The target is a TerB family tellurite resistance protein from Spirosoma, and the binder is an 88-residue minibinder.

Target sequence: MYSPDVAVGLGSLVYALSKVDGQLQPEEINVMRRLLAGSPYSDLAISALFLQENVGETSEKAYAFGLRRMAHDRVKLDVQTEKWFVNILWRVAMAYEGVSGEERAFIRRFRSDLQRVQARCDTLIRQRPD

Starting binder sequence: MTEEEREIRAVLIDIVEYAISKLRELKEKYRRRKREVRRRRRRGSEDDEEELREMKRKLKKLKKFIIRYAKLIGPNADVFIERVRRVR

This is the structural model for those sequences.
Amino acid sequence: MYSPDVAVGLGSLVYALSKVDGQLQPEEINVMRRLLAGSPYSDLAISALFLQENVGETSEKAYAFGLRRMAHDRVKLDVQTEKWFVNILWRVAMAYEGVSGEERAFIRRFRSDLQRVQARCDTLIRQRPD
Amino acid sequence: MTEEEREIRAVLIDIVEYAISKLRELKEKYRRRKREVRRRRRRGSEDDEEELREMKRKLKKLKKFIIRYAKLIGPNADVFIERVRRVR
């Protein structure tokens, strides 16, 4: 279970991945839709992807926007959800012409950054609110 | 309104405000590029004219998209829709 903010973040991250070395492809959108079918706030995630496409945002800024949304969750993502998000990115990257070196680097960076953000989130949750 | 509905609405407002900011940025880029193209006193190249058409199409598409999403906000959606329409 994850928040609407995290779902928006995921959509932005899928967009950022698709733009790292090319353009968003229909095959990538279809994979995302299939993987998110029945998941929490799937409409918001897909909507966020299309928003970034309509904005024409850069991969770097869409990445930062998405990661920031995942950093704001007061409930830490469990390890299985983190692995599932990483798997979504791999499946999207494989959807069109295989996984490029840039896409591999993107996904490894995301895995590392997500772990870092969730570790900081865990620390803040343990601190007493005023 | 439930706590979940309140949270979804807040996220939608954030997204719409982000998108309006991006629309303003794109509009300013279009105005600058249009001025540059018009400053050349000879006939504009086909590449320049195609670039301007593409930017204008992108602006129009983004406006429509933001309005669609602003409607999902529900209460006070008209405030955001009007702000989009006033971007030029």

The structures here are computed models, and whether each mutation helped or hurt binding is likewise a computed prediction that nobody has checked by measurement.

## Step 1: lysine 61 to arginine

This mutation left predicted affinity about where it was, so the starting design remained the running best. Lys61 is on the binder's helix 2, at the edge of the interface, where it only just reached the target's Asn54. Arg61 did the same. The swap kept the positive charge and a long, flexible side chain, which probably explains why so little changed.

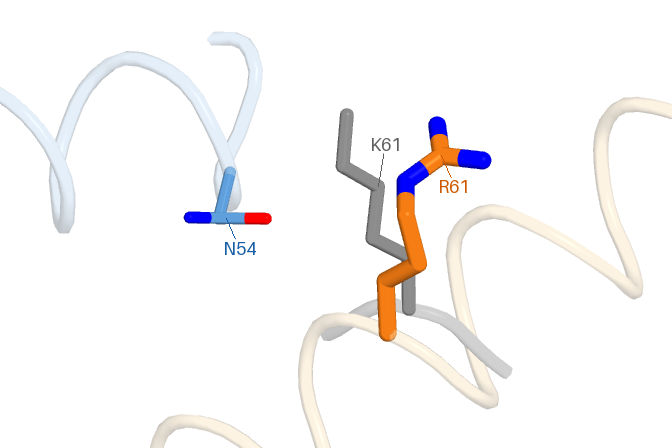
Close-up of lysine 61 to arginine beside the target's Asn54, with the old side chain in gray, the new one in orange and the target residue in blue. The close-ups each come from a single predicted structure, whose polar contacts are dashed; some don't hold up in repeat predictions, and the text doesn't count them.

## Step 2: glutamate 7 to leucine and phenylalanine 65 to tyrosine

Predicted affinity fell with this pair, and neither mutation was kept. On helix 1, Glu7 rested against the target's Pro4, and Leu7 did too. The contacts changed on helix 2: Phe65 had covered the target's Phe50, Leu51 and Asn54, while Tyr65 kept only Asn54. A ring carrying a polar hydroxyl may suit that greasy patch less well, though the two mutations were never separated.

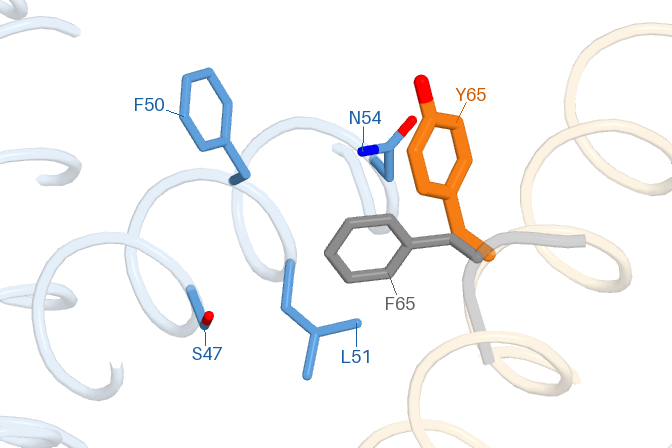
Close-up of phenylalanine 65 to tyrosine, with the target's Ser47, Phe50, Leu51 and Asn54.

## Step 3: lysine 22 to histidine and tyrosine 69 to serine

This double change also lowered predicted affinity, and the running best stood. Lys22, on helix 1, lay against the target's Val55 and formed a salt bridge with its Glu57, despite having the like-charged Lys61 of the target nearby. His22 kept Val55 but had only a hydrogen bond to Glu57. On helix 2, Tyr69 had packed against the target's Ser47, and the much smaller Ser69 had no lasting contact. Either loss could have contributed.

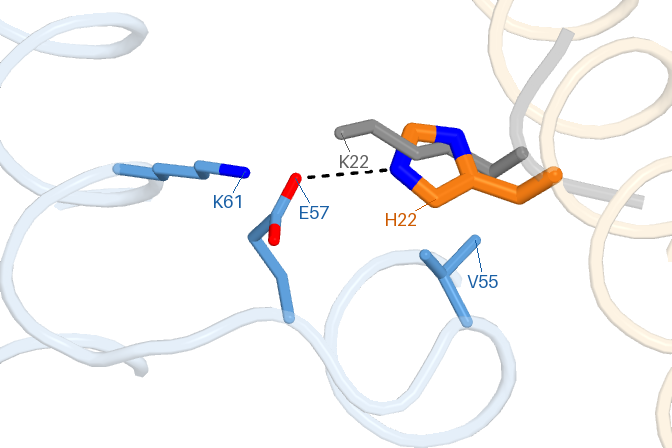
Close-up of lysine 22 to histidine, with the target's Val55, Glu57 and Lys61.

## Step 4: aspartate 14 to histidine and alanine 19 to leucine

Here predicted affinity dropped sharply, and the pair was discarded. In the running best, Asp14 formed a salt bridge with the target's Arg69, and Ala19 sat against its Leu51, both from helix 1. The modelling could not place the mutated binder reliably, so there are no new contacts to interpret. One plausible factor is that leucine was too bulky where alanine had fitted; another is the loss of aspartate's negative charge beside Arg69.

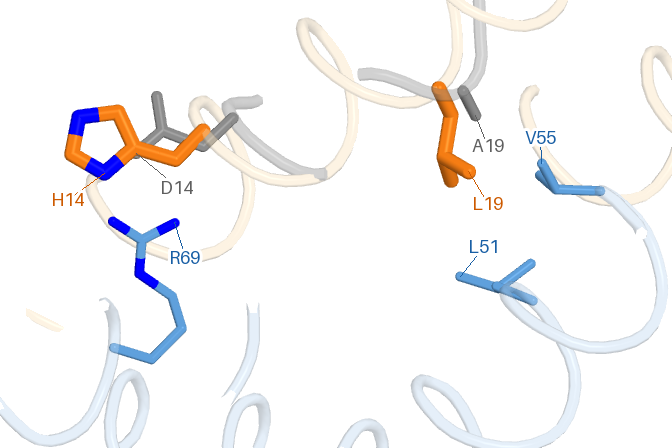
Close-up of alanine 19 to leucine and aspartate 14 to histidine, with the target's Leu51, Val55 and Arg69.

## Step 5: glutamate 7 to methionine and glutamate 51 to glutamine

Predicted affinity hardly moved, and the running best was unchanged. Met7 touched the target's Pro4 just as Glu7 had. Residue 51, on helix 2, had no steady contact with the target as either glutamate or glutamine. With the contacts the same before and after, a flat result is unsurprising.

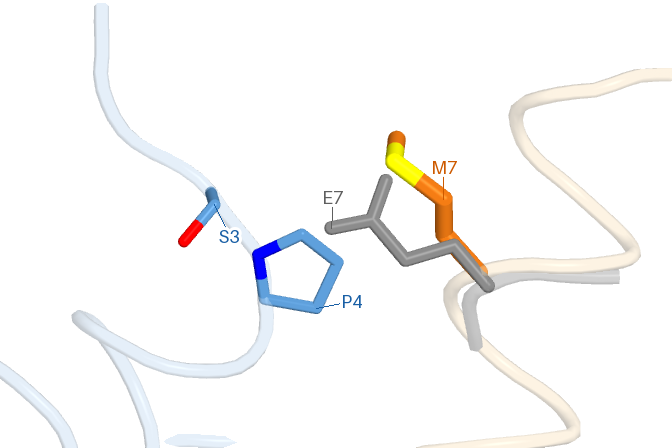
Close-up of glutamate 7 to methionine, with the target's Ser3 and Pro4.

## Step 6: isoleucine 15 to leucine and tyrosine 18 to glutamate

The prediction was a large fall in affinity, so the running best kept both original residues. On helix 1, Ile15 packed against the target's Val8 and Leu51; Leu15 held only Leu51. Tyr18 had hydrogen-bonded to the target's Gln52 and Glu57 while lying against Gln52 and Phe65. Glu18 lost all of that and brought its negative charge close to Glu57, a likely source of repulsion.

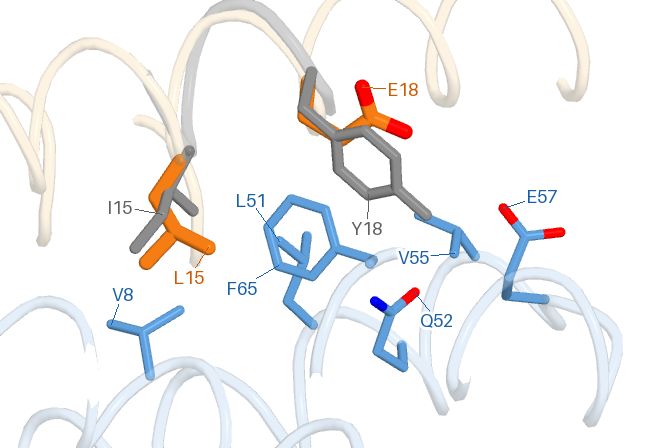
Close-up of isoleucine 15 to leucine and tyrosine 18 to glutamate, with the target's Val8, Leu51, Gln52, Val55, Glu57 and Phe65.

## Step 7: isoleucine 8 to leucine and lysine 22 to serine

Together these mutations reduced predicted affinity and were not carried forward. On helix 1, Ile8 had touched the target's Pro4 and Tyr41; Leu8 kept only Pro4, and the binder's Glu4 stopped packing on Tyr41 as well. Ser22 still met Val55, but without a charge it could not maintain the salt bridge to Glu57. That loss may have hurt, but the changes around Tyr41 came with it.

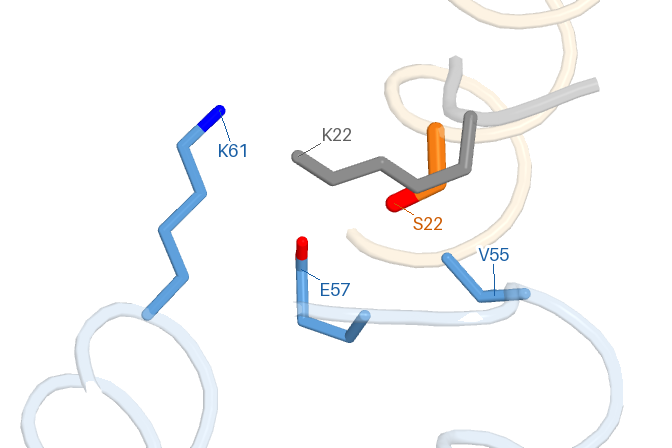
Close-up of lysine 22 to serine, with the target's Val55, Glu57 and Lys61.

## Step 8: alanine 19 to glycine and lysine 58 to glutamate

Predicted affinity went down again, leaving the running best in place. Gly19 has no side chain, and the contact that Ala19 made with the target's Leu51 disappeared. On helix 2, Lys58 had made only a marginal contact with the target's Asn54, and Glu58 made none that lasted. Both losses were small, and the contacts don't show which one mattered.

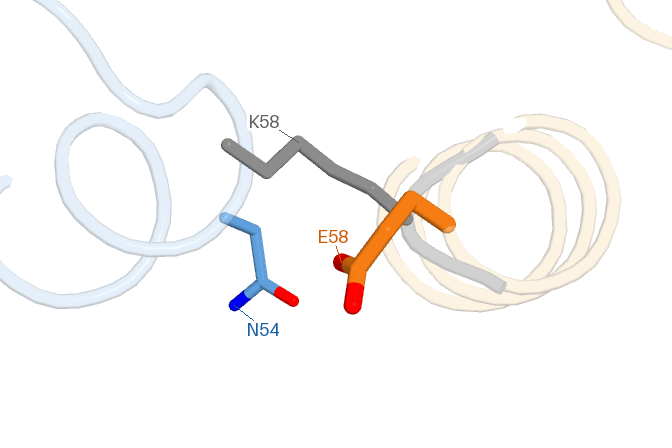
Close-up of lysine 58 to glutamate, with the target's Asn54.

## Step 9: isoleucine 15 to leucine and tyrosine 18 to asparagine

This combination brought another steep predicted loss of affinity and was dropped. Leu15 was actually better connected this time, meeting the target's Val8, Ala48, Leu51 and Phe65. Asn18, by contrast, made only faint contact with Gln52 and Glu57, and nothing replaced the tyrosine's packing on Phe65. The missing aromatic ring is the likelier culprit, although leucine 15 was present in both failed tests of position 18.

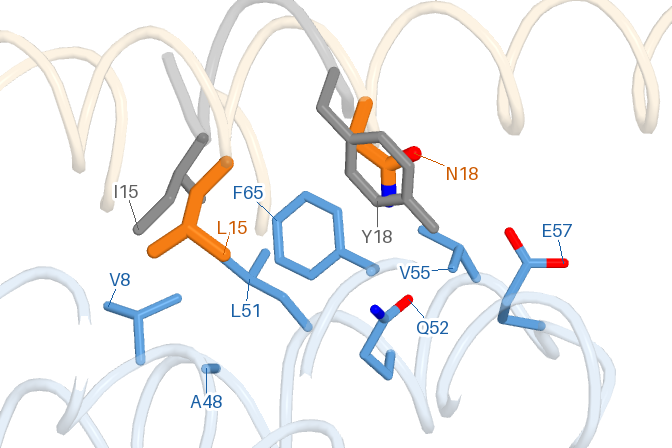
Close-up of isoleucine 15 to leucine and tyrosine 18 to asparagine, with the target's Val8, Ala48, Leu51, Gln52, Val55, Glu57 and Phe65.

## Step 10: glutamate 4 to aspartate and aspartate 14 to serine

There was next to no change in predicted affinity, and the running best stayed put. Glu4, near the start of helix 1, had hydrogen-bonded to and packed on the target's Tyr41; the shorter Asp4 scarcely reached it. Ser14 replaced the salt bridge to Arg69 with a hydrogen bond. The model seems to tolerate weaker contacts at both places, unless one change offset the other.

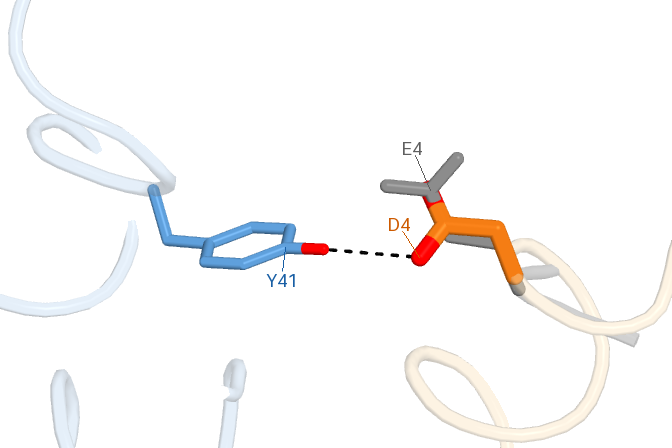
Close-up of glutamate 4 to aspartate, with the target's Tyr41.

## Step 11: leucine 26 to lysine and phenylalanine 65 to methionine

Predicted affinity rose, and the design carrying both mutations became the running best. Leu26, on helix 1, had no steady contact with the target. Lys26 packed on Val55 and hydrogen-bonded to that residue's backbone. On helix 2, Met65 kept Leu51 and Asn54 but gave up Phe50, while the binder's Tyr69 gained a hydrogen bond to the backbone of Ser47. The new lysine contacts are a reasonable explanation, but methionine's share is unknown.

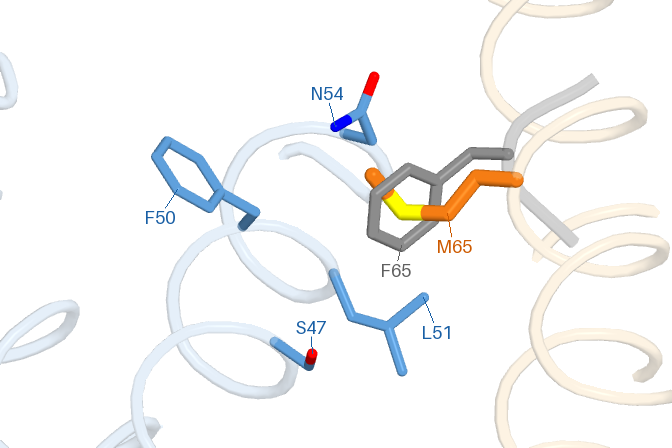
Close-up of phenylalanine 65 to methionine, with the target's Ser47, Phe50, Leu51 and Asn54.

## Step 12: isoleucine 15 to methionine

Made alone, this mutation improved predicted affinity and was added to the running best. Ile15 had packed on the target's Val8 and Leu51. Met15 kept both and added Ser47 and Ala48. A longer, flexible, nonpolar side chain probably covers more of this surface, and here no second mutation clouds the result.

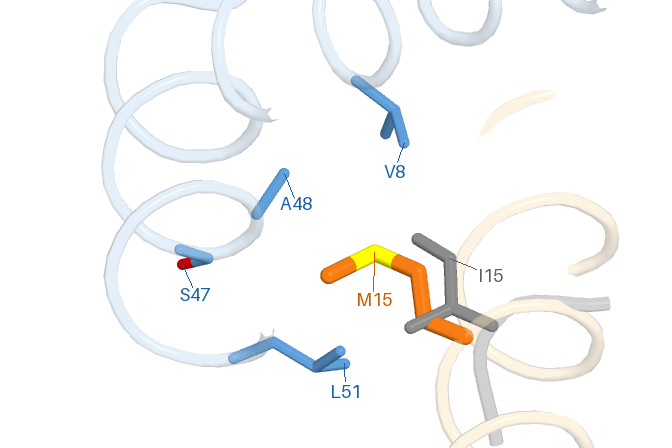
Close-up of isoleucine 15 to methionine, with the target's Val8, Ser47, Ala48 and Leu51.

## Step 13: lysine 61 to histidine and leucine 62 to tyrosine

The model predicted a severe loss of affinity, and the running best did not change. Locally, little looked wrong: His61 gained a hydrogen bond to the target's Asn54, and Tyr62 still packed on Asn54 and Val55, as Leu62 had. Elsewhere, however, the binder's Tyr18 and Met65 both lost Leu51. The larger tyrosine may have disturbed its surroundings on helix 2.

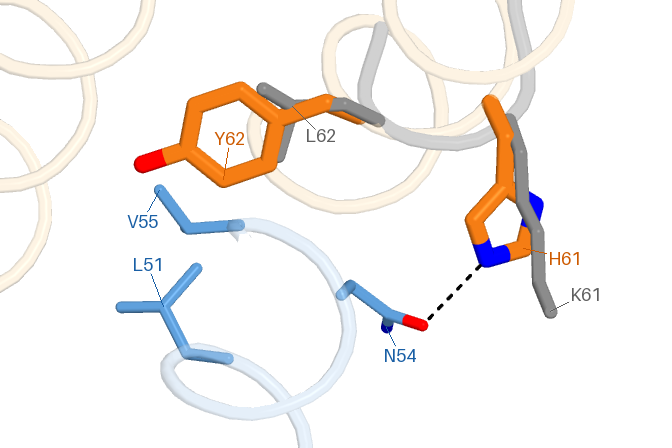
Close-up of leucine 62 to tyrosine and lysine 61 to histidine, with the target's Leu51, Asn54 and Val55.

## Step 14: glutamate 4 to asparagine and lysine 61 to arginine

Predicted affinity held roughly level, so nothing was carried forward. Asn4 kept the hydrogen bond to the target's Tyr41 but not the packing. Arg61 grazed Asn54, as Lys61 had. Losing the negative charge at position 4 made no visible difference, suggesting that it adds little there.

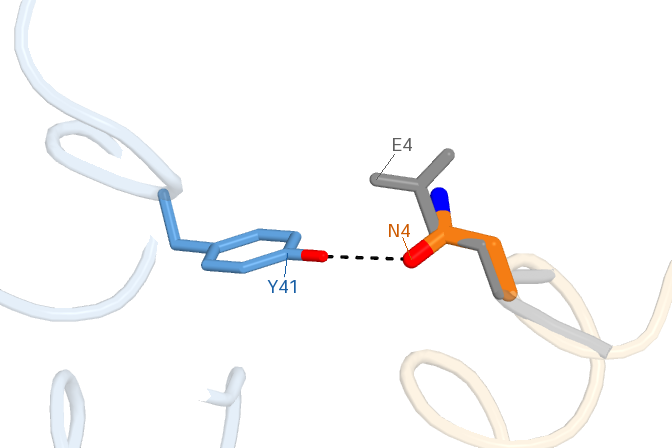
Close-up of glutamate 4 to asparagine, with the target's Tyr41.

## Step 15: isoleucine 8 to methionine and leucine 62 to tryptophan

Predicted affinity plunged, and the running best was retained. By this point Ile8 was touching the target's Pro4, Tyr41 and Leu44, while Leu62 covered Asn54 and Val55. The mutant complex could not be modelled with confidence, so its contacts explain nothing directly. Tryptophan's size is a possible problem at position 62, but methionine 8 cannot be ruled out.

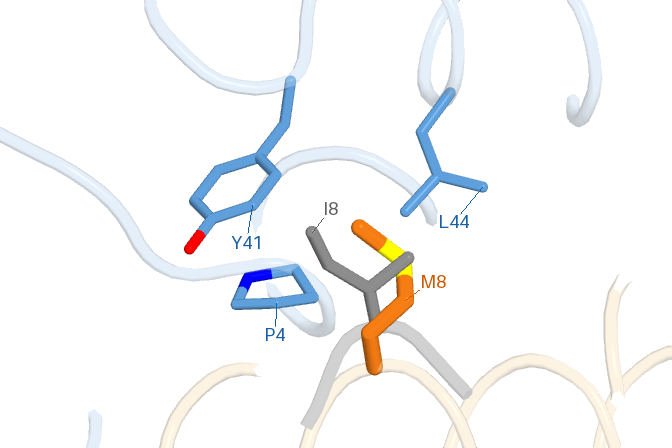
Close-up of isoleucine 8 to methionine, with the target's Pro4, Tyr41 and Leu44.

## Step 16: valine 11 to isoleucine and leucine 62 to lysine

This was another heavy predicted loss of affinity, and both mutations were rejected. Ile11, on helix 1, packed on the target's Pro4, Asp5 and Val8 exactly as Val11 had. Lys62 formed hydrogen bonds with Asn54 but no longer packed on Val55. Met15 also lost Val8 and Ser47, and Tyr18 lost Leu51. A charged side chain probably fits poorly where leucine had given nonpolar cover.

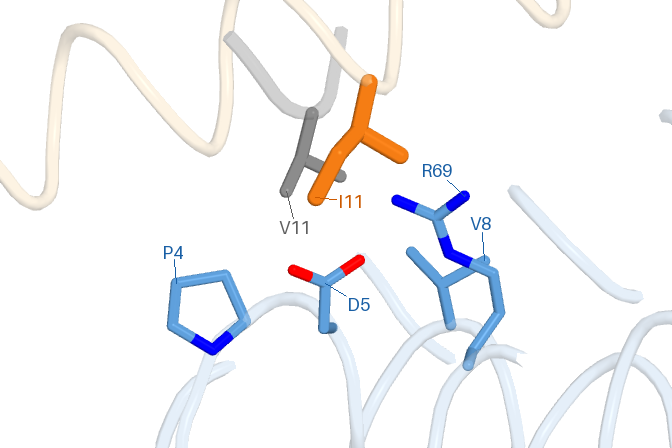
Close-up of valine 11 to isoleucine, with the target's Pro4, Asp5, Val8 and Arg69.

## Step 17: aspartate 14 to tyrosine and alanine 19 to glycine

Predicted affinity climbed, and this pair joined the running best. Tyr14 gave up the salt bridge to the target's Arg69 but packed on both Arg69 and Phe65. Gly19 lost Ala19's contact with Leu51. The tyrosine's broad aromatic surface may have more than repaid the lost charge pairing; whether glycine helped or was merely tolerated is unresolved.

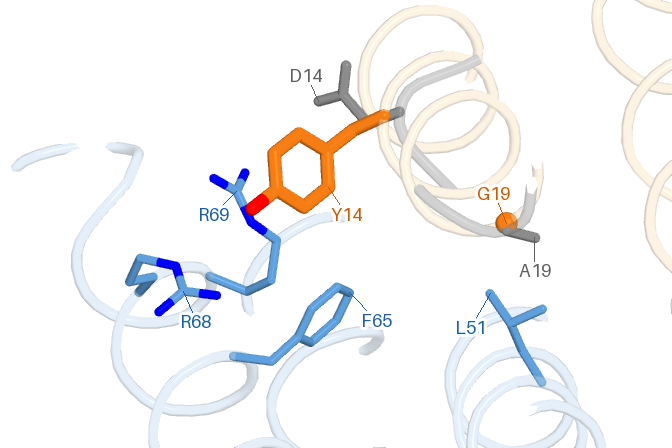
Close-up of aspartate 14 to tyrosine and alanine 19 to glycine, with the target's Leu51, Phe65, Arg68 and Arg69.

## The overall best and what this target wants

The best design overall is the one from step 17, with tyrosine 14, methionine 15, glycine 19, lysine 26 and methionine 65. Its predicted affinity is far above that of the starting design.

Final binder sequence: MTEEEREIRAVLIYMVEYGISKLREKKEKYRRRKREVRRRRRRGSEDDEEELREMKRKLKKLKKMIIRYAKLIGPNADVFIERVRRVR

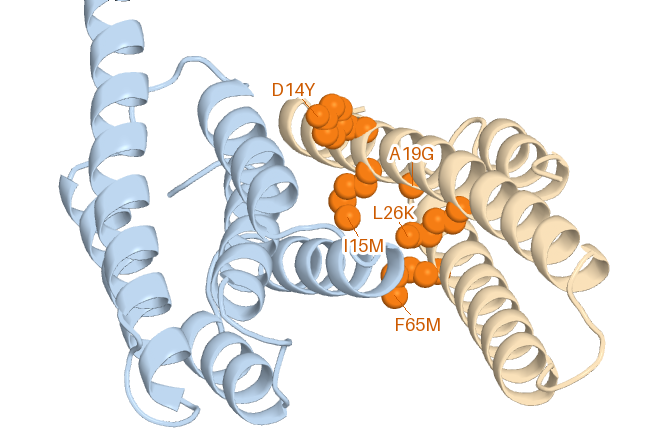
The whole final complex, with the target in pale blue, the binder in pale orange and the side chains that differ from the start shown as orange spheres.

The predictions favor a nonpolar centre with selected polar contacts around it. The clearest lesson is at position 15, where methionine beat isoleucine on its own, reaching Val8, Ser47, Ala48 and Leu51. Position 18 appears to need tyrosine, which combines packing with hydrogen bonds to Gln52 and Glu57; glutamate and asparagine both did very badly, though always alongside leucine 15.

Position 62 is best left as leucine: tyrosine, tryptophan and lysine all came with large predicted losses, each with a partner mutation. At position 65, methionine appeared in an improved design and tyrosine in a weaker one, again never alone. Position 14 accepted serine and did well with tyrosine, so a negative charge facing Arg69 seems dispensable.

Near Val55 and Glu57, long, positively charged side chains look useful: keep lysine at 22, and prefer it at 26. Isoleucine 8 and tyrosine 69 also seem worth keeping, on less certain evidence. Positions 4, 7 and 61 tolerated some substitutions and offer little obvious gain. Avoid leucine at 19 as a precaution, and avoid putting negative charge beside Glu57 or bulk at position 62.